Editing a nanobody against the ribosome-associated protein YbcJ

Target, YbcJ from Nocardioidaceae (possibly one domain of it): MEIEIGEETIRLGQLLKFANLVADGAEAKTLIIDGAVRVDGEVETRRGRQVGIGSTVEIDLRQGRQELLVVHPGGRGRLLRPTLRDSRSDGHTEPAGDR

Starting nanobody: QVQLVESGGGLVQAGGSLRLSCAASGRTSDLALVGWFRQAQGKEREFVATIFWRSGRTYYTNSVKGRFTISRDDATNTVYLQMNSLKPEDTAIYYCAAWEEDDDGDLTDPSSYYYWGQGTQVTVSS

Computed backbone of the complex, before any changes:
């Protein structure tokens, strides 16, 4: 399954929610801490792991393993504009207030 | 609180085997994972393997894949590290470490862990 993102990266926990694999952050955390999630073939336990264009994410769910490929709108491996906001000059458009 | 006690270290010739044990006690129902790190003389502590407490999933650093097996005995809350085909490069103090369910971070980073055993020495002679 391909997941289109409008930015260069997405946080792993947000990716799972955006892909409709979990209902909320608590469910995302449960999958991640159970070792059910791999990024580019390696188990990942950081909910805040930045996942970029071209990365593969594997998730072991009850109904089977899901595979996500993170892509730009309009196709895999193609880079468009990095963000939708002018303030992205610092490279981070999403607030860090979740910390 | 969780307490971790390692055992099973010793001296072994290259090509030999050892089995390490990590007995977990206390509030073990809150554990998320139990893993092994090792520290060779003059080096930083490095990740070896982990087992996820609830799911039973395992994860290994590349240098030990195919040689080491981590497992868990649910009845005794004991984690084992079966080490086969040992090499002199495996010589280190081996530490058991654990996360609780509320922990988050890089499972290979020693600074992410609150619970540690005292360590057990493994020496592999040529």
């Amino acid at each position: 399954m391909e997941i289109e993102i409008g930015e260069e990266t997405i946080r792993l926990g947000q990716l799972l929610k955006f892909a409709n694999l979990v209902a909320d952050g608590a469910e995302a955390k449960t999958l991640i801490i159970d070792g059910a999630v791999r990024v580019d073939g390696e188990v990942e336990t950081r909910r805040g792991r930045q996942v970029g264009i071209g990365s593969t994410v594997e998730i072991d769910l009850r109904q089977g393993r899901q595979e996500l490929l993170v892509v730009h709108p309009g196709g895999r491996g193609r880079l468009l504009r990095p963000t939708l906001r002018d303030s992205r000059s610092d490279g981070h458009t999403e607030p860090a207030g979740d910390r | 609180q969780v307490q971790l006690v390692e055992s099973g270290g010793g001296l072994v010739q290259a090509g030999g085997s050892l089995r390490l044990s990590c007995a977990a006690s206390g509030r073990t129902s809150d554990l998320a994972l139990v893993g092994w790190f090792r520290q060779a003389q003059g080096k930083e502590r490095e990740f070896v393997a982990t087992i996820f407490w609830r799911s039973g999933r395992t994860y290994y650093t590349n240098s030990v894949k195919g040689r080491f097996t981590i497992s868990r005995d649910d009845a005794t809350n004991t984690v084992y590290l079966q080490m086969n085909s040992l090499k002199p490069e495996d010589t280190a103090i081996y530490y058991c470490a654990a996360w609780e369910e509320d922990d988050d971070g890089d499972l290979t980073d020693p600074s992410s862990y609150y619970y540690w055993g005292q360590g057990t020495q493994v020496t592999v002679s040529s």

The site on the target spans helix residues Lys29, Thr30, Ile33 and Asp34, loop residues Gly35, Ala36, Val43 and Thr45 to Gly48, and Asp60 on a strand. Numbering is sequential along each chain, not by an antibody scheme. All structures and binding effects here come from calculation, not experiment. Each variant is compared with the reference, the best design up to that point.

The first variant, p.Gly105Val, changes a CDR3 glycine whose backbone hydrogen-bonds to the target's Thr45. It comes out far behind in the prediction, with no reliable pose. That bond may depend on a backbone shape or close approach that a branched side chain obstructs.

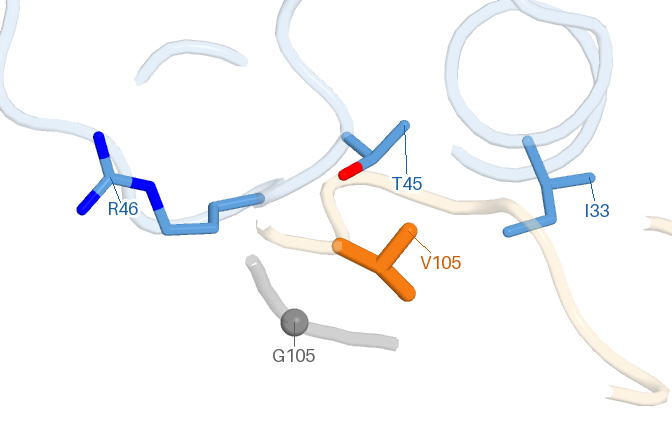
The p.Gly105Val edit on the reference pose near target Ile33, Thr45 and Arg46, with the old residue gray, the new one orange and the target blue. Only one of the repeated predictions is pictured each time, with dashes for its possible hydrogen bonds; only those that persist from model to model count as bonds in the text.

Next is p.Ser55Ala/p.Arg57Lys/p.Leu107Phe. In CDR2, Ser55 and Arg57 both hydrogen-bond to the backbone of target Asp34, and Arg57 also lies against target Gly35 and Ala36 and forms a salt bridge with Asp60. Leu107 in CDR3 rests on target Thr45 and bonds to it through its backbone. The calculation strongly disfavors the combination and cannot place it confidently. Lysine may miss arginine's hydrogen bonds, or phenylalanine may be too bulky; the effects cannot be separated.

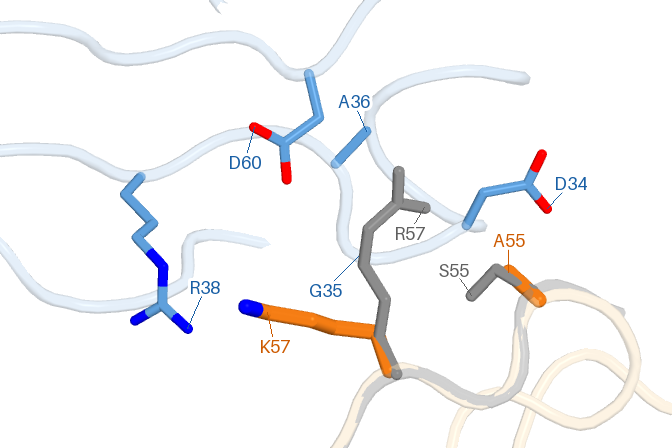
Edits p.Arg57Lys and p.Ser55Ala on the reference pose, near target Asp34, Gly35, Ala36 and Asp60.

With p.Asp102Glu/p.Asp104Glu/p.Leu107Val, CDR3 changes at Asp102, which pairs with target Lys29, at Asp104, which grazes target Thr45 to Arg47, and again at Leu107. This scores far below the reference, without a dependable pose. Every charge is preserved, so side-chain length or shape probably matters somewhere among the three.

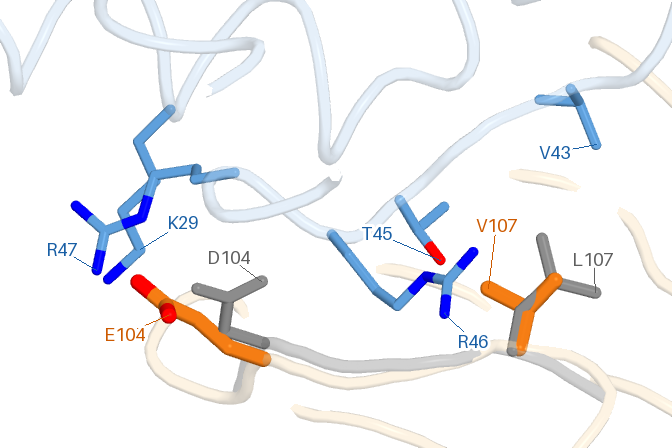
Edits p.Asp104Glu and p.Leu107Val on the reference pose, near target Lys29, Val43 and Thr45 to Arg47.

The variant p.Ser55Ala/p.Tyr59Val/p.Trp99Met revisits Ser55 and replaces two aromatics. Tyr59 in CDR2 hydrogen-bonds to target Glu42 and leans on Val43, while Trp99 in CDR3 covers target Ile33 and Thr45. It comes out ahead in the prediction and becomes the reference. Ala55 and Val59 still touch target Asp34 and Val43 respectively, without the old hydrogen bonds, and Met99 makes no consistent contact. The binder's Asp104 gains a bond to the backbone of target Gly48. Smaller side chains may let CDR3 settle better, though no single edit can take the credit.

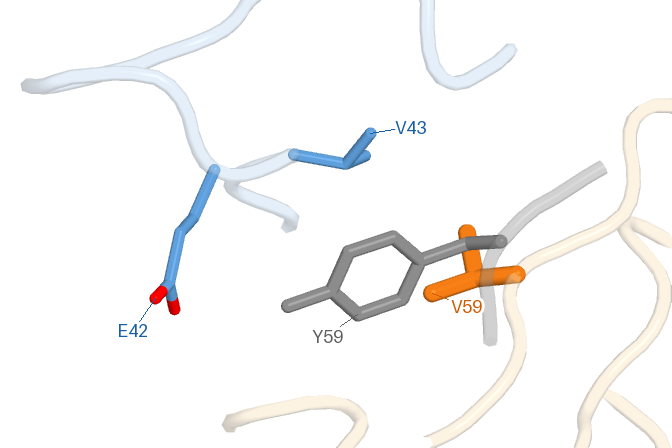
The p.Tyr59Val edit beside target Glu42 and Val43.

Then p.Asp104Asn neutralizes an aspartate that now nestles against target Arg46 and Arg47 and hydrogen-bonds to the backbone of Arg47 and Gly48. The calculation disfavors it. Asn104 only brushes target Arg46, while the binder's Asp103 picks up target Arg47 through packing, a salt bridge and a backbone bond, apparently without compensating. A carboxylate likely suits the backbone NH groups and nearby arginines better than an amide does.

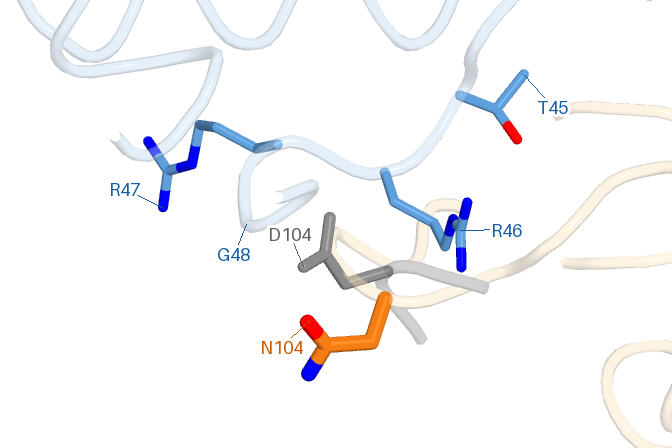
The p.Asp104Asn edit beside target Thr45 to Gly48.

At the same aspartate on the target's arginine loop, p.Asp104Trp introduces a large ring. It falls far behind in the prediction, and no convincing pose emerges. Tryptophan also lacks the carboxylate and probably adds crowding.

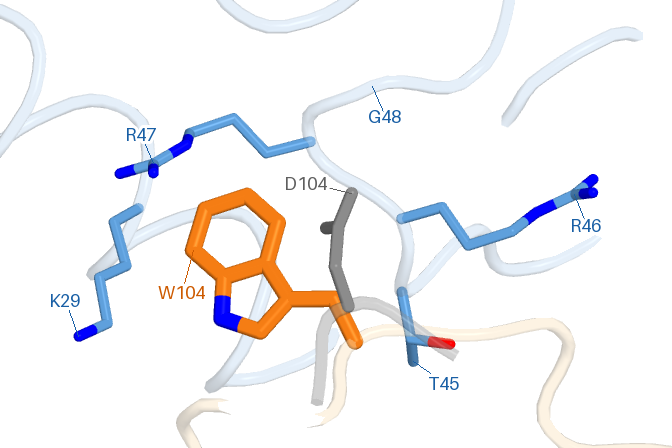
The p.Asp104Trp edit on the reference pose, near target Lys29 and Thr45 to Gly48.

In p.Arg57Ile, a branched hydrophobe replaces the arginine that reaches the target's Asp34 backbone, Gly35 and Asp60. The variant scores well below the reference and has no trustworthy placement. Isoleucine can supply neither the salt bridge nor the hydrogen bond, which plausibly explains the drop.

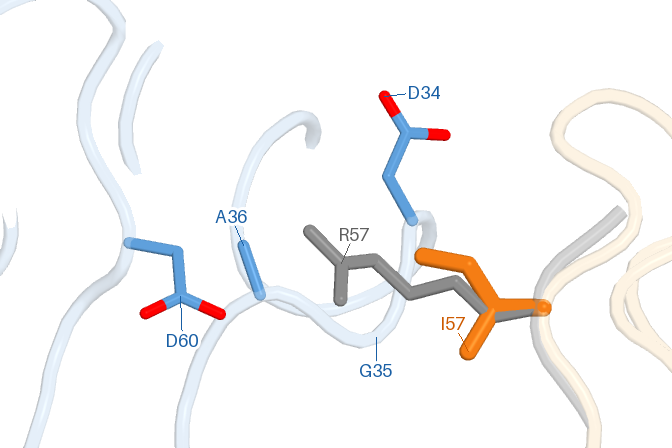
The p.Arg57Ile edit on the reference pose, near target Asp34 to Ala36 and Asp60.

The combination p.Leu33Val/p.Phe52Tyr/p.Asp106Asn touches all three CDRs. Phe52 in CDR2 sits against target Ile33, Asp34, Gly35, Val43 and Thr45. Leu33 in CDR1 skims target Thr45, and Asp106 in CDR3 skims target Thr45 and Arg46. It is heavily disfavored by the calculation, with its pose unresolved. A hydroxyl added to the closely surrounded ring is one suspect, but the other edits could contribute.

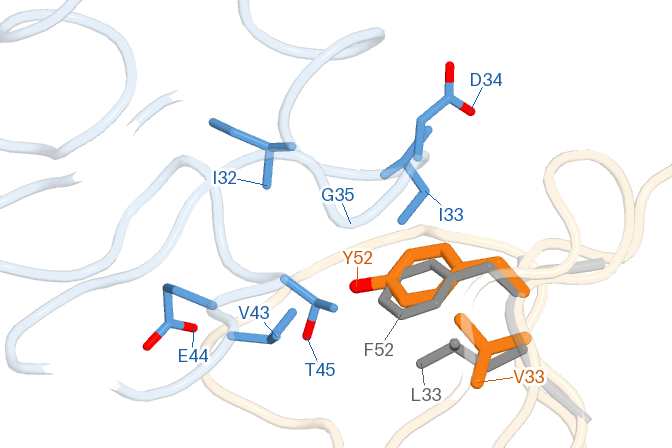
Edits p.Phe52Tyr and p.Leu33Val on the reference pose, near target Ile32 to Gly35 and Val43 to Thr45.

Back at the arginine paired with target Asp60, p.Arg57Met offers a long, flexible, neutral side chain. The prediction puts it far behind, again without a reliable pose. Taken with isoleucine, this suggests that the charged, hydrogen-bonding tip matters and that a flexible hydrophobic chain cannot stand in for it.

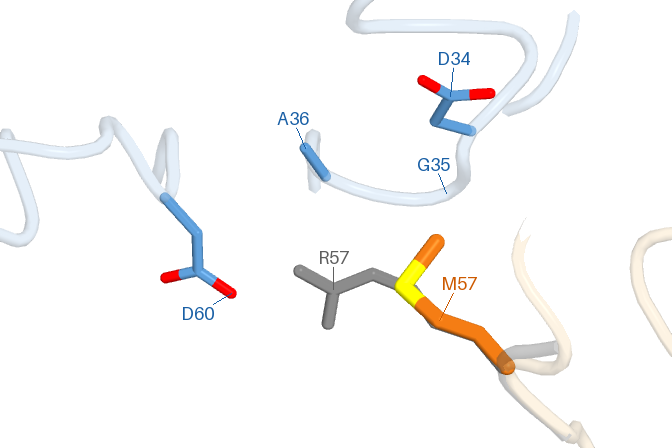
The p.Arg57Met edit on the reference pose, near target Asp34 to Ala36 and Asp60.

The edit p.Phe52Trp enlarges the ring lying between the target's Ile33 and Val43. It scores far below the reference and cannot be placed with confidence. The indole may be too large for this patch.

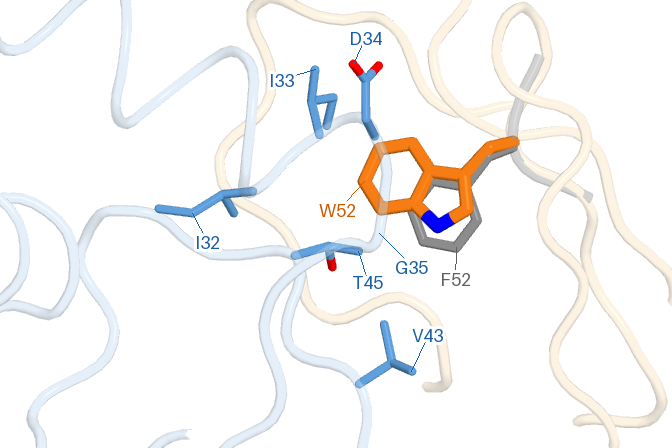
The p.Phe52Trp edit on the reference pose, near target Ile32 to Gly35, Val43 and Thr45.

Going smaller at the same spot, p.Phe52Val keeps the hydrophobic character but removes the ring. The calculation strongly disfavors this too, leaving the pose uncertain. Valine probably cannot span the patch, so both results point to a close fit for phenylalanine.

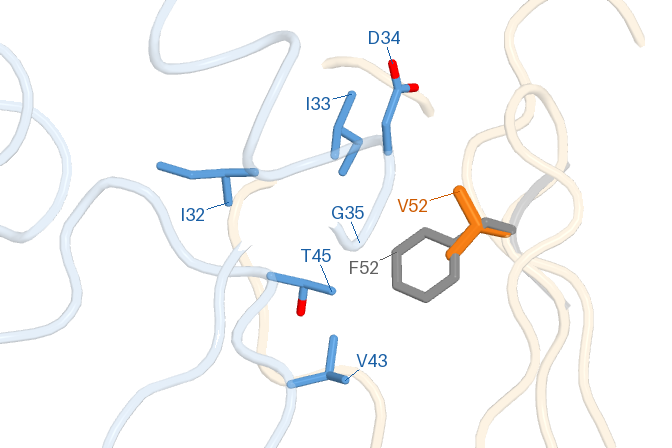
The p.Phe52Val edit on the reference pose, near target Ile32 to Gly35, Val43 and Thr45.

The variant p.Ala32Tyr/p.Phe52Trp/p.Gly105Asp enlarges CDR1's Ala32, in light contact with target Ile33, along with Phe52 and the glycine bonded to target Thr45. It lands far behind in the prediction, with no credible pose. Trp52 alone already does that, so little can be learned about the other two edits.

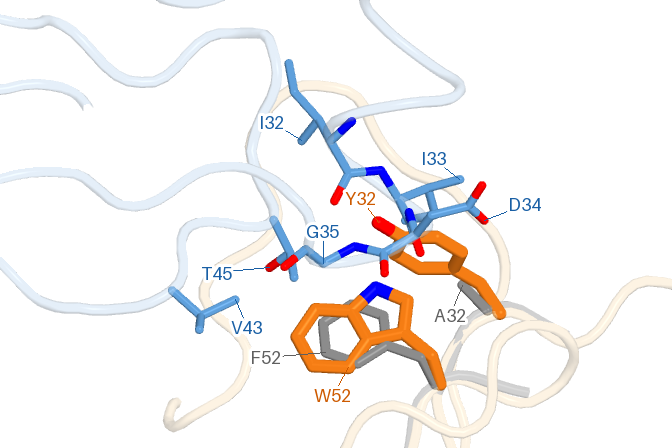
Edits p.Phe52Trp and p.Ala32Tyr on the reference pose, near target Ile32 to Gly35, Val43 and Thr45.

In CDR3, p.Glu101Arg reverses the charge of a residue that only grazes target Lys29 and Ile33. The calculation favors it, and it becomes the reference. Arg101 forms a salt bridge with target Asp34, which loses its salt bridge to the binder's Arg54, its packing with Ala55 and its backbone bond to Arg57. A positive side chain near this acidic helix residue seems worth the exchange.

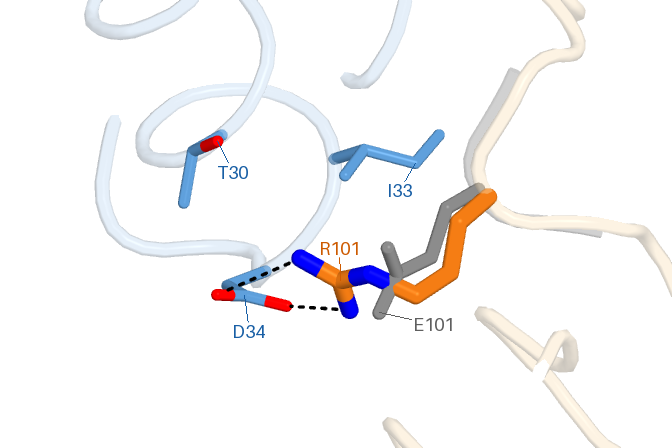
The p.Glu101Arg edit, with the earlier binder laid onto the new pose, beside target Thr30, Ile33 and Asp34.

Nearby, p.Asp103Thr removes a charge from a residue at the fringe of target Lys29 and Ile33. It scores above the reference and is carried forward. The pose shifts, and Thr103 makes only glancing contact with target Ile33 and Arg47. These contacts do not explain the gain.

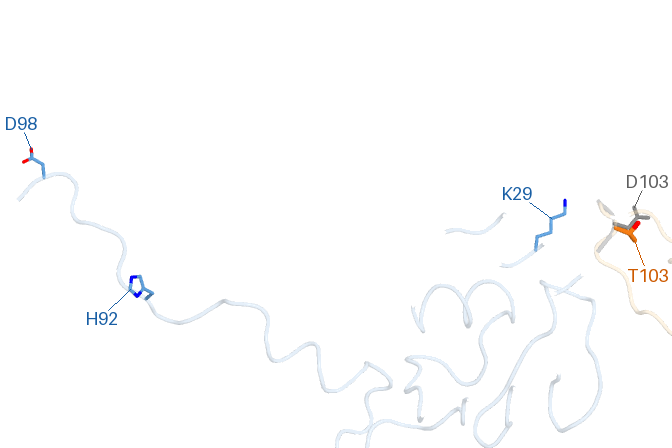
The p.Asp103Thr edit with target Lys29, His92 and Asp98.

With p.Leu33Met/p.Phe52Ser/p.Arg101Gly, the changes fall on the leucine skimming target Thr45, the central phenylalanine and the arginine paired with target Asp34. The variant comes out far behind in the prediction and yields no firm pose. Losing both the ring and the salt bridge is a likely cause, though their shares are unknown.

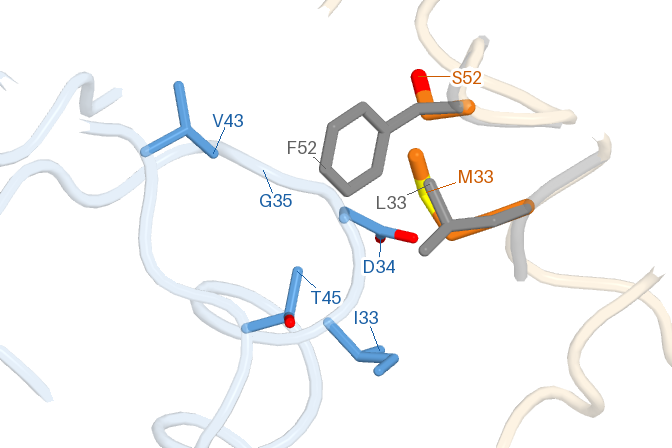
Edits p.Phe52Ser and p.Leu33Met on the reference pose, near target Ile33 to Gly35, Val43 and Thr45.

The edit p.Ala55Val enlarges a CDR2 residue that now hardly reaches target Asp34. It scores about level with the reference, which stays. Val55 does rest against that aspartate, but extra nonpolar contact with a charged residue apparently adds little.

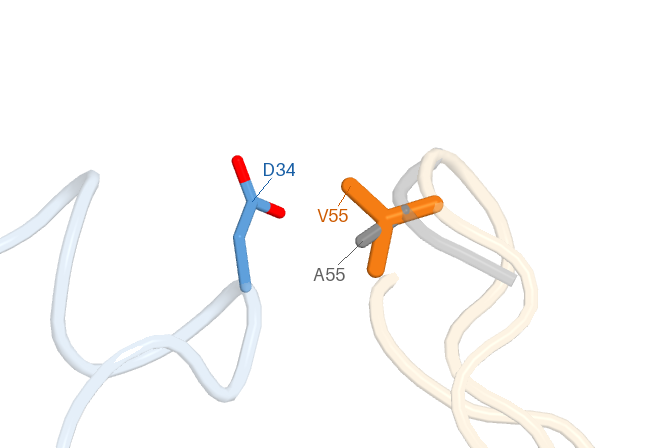
The p.Ala55Val edit beside target Asp34.

The best design overall carries p.Ser55Ala/p.Tyr59Val/p.Trp99Met/p.Glu101Arg/p.Asp103Thr. It comes out far ahead of the start in the prediction, with a confidently modelled interface.

Final nanobody: QVQLVESGGGLVQAGGSLRLSCAASGRTSDLALVGWFRQAQGKEREFVATIFWRAGRTVYTNSVKGRFTISRDDATNTVYLQMNSLKPEDTAIYYCAAMERDTDGDLTDPSSYYYWGQGTQVTVSS

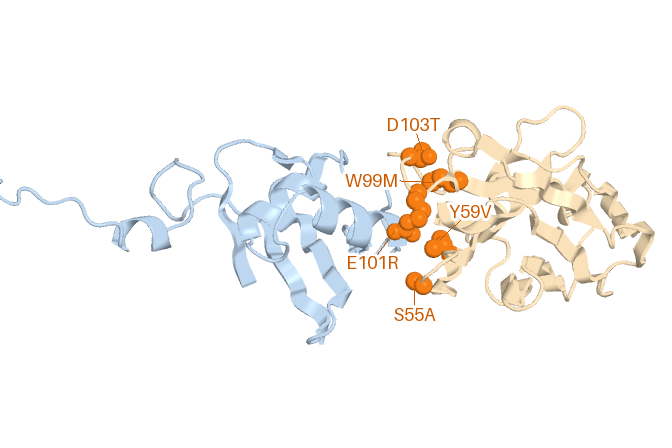
The whole final complex, with the target pale blue, the binder pale orange and side chains that differ from the start as orange spheres.

For this target, the predictions favor a binder with Phe52 on the patch around target Ile33, Gly35, Val43 and Thr45, flanked by Ala32, Val59 and Leu107. They favor arginines facing the target's acids, Arg57 for Asp60 and Arg101 for Asp34. Along the target's Thr45 to Gly48 loop, they favor a short carboxylate at binder position 104 and glycine at 105, with the backbones of Gly105 and Leu107 bonding to target Thr45. Binder position 55 accepts alanine or valine, and threonine is preferred to aspartate at 103. The changes to avoid, by these calculations, are a larger or smaller side chain at 52, a hydrophobe at 57, a neutral or bulky replacement at 104, and a branched residue such as valine at 105.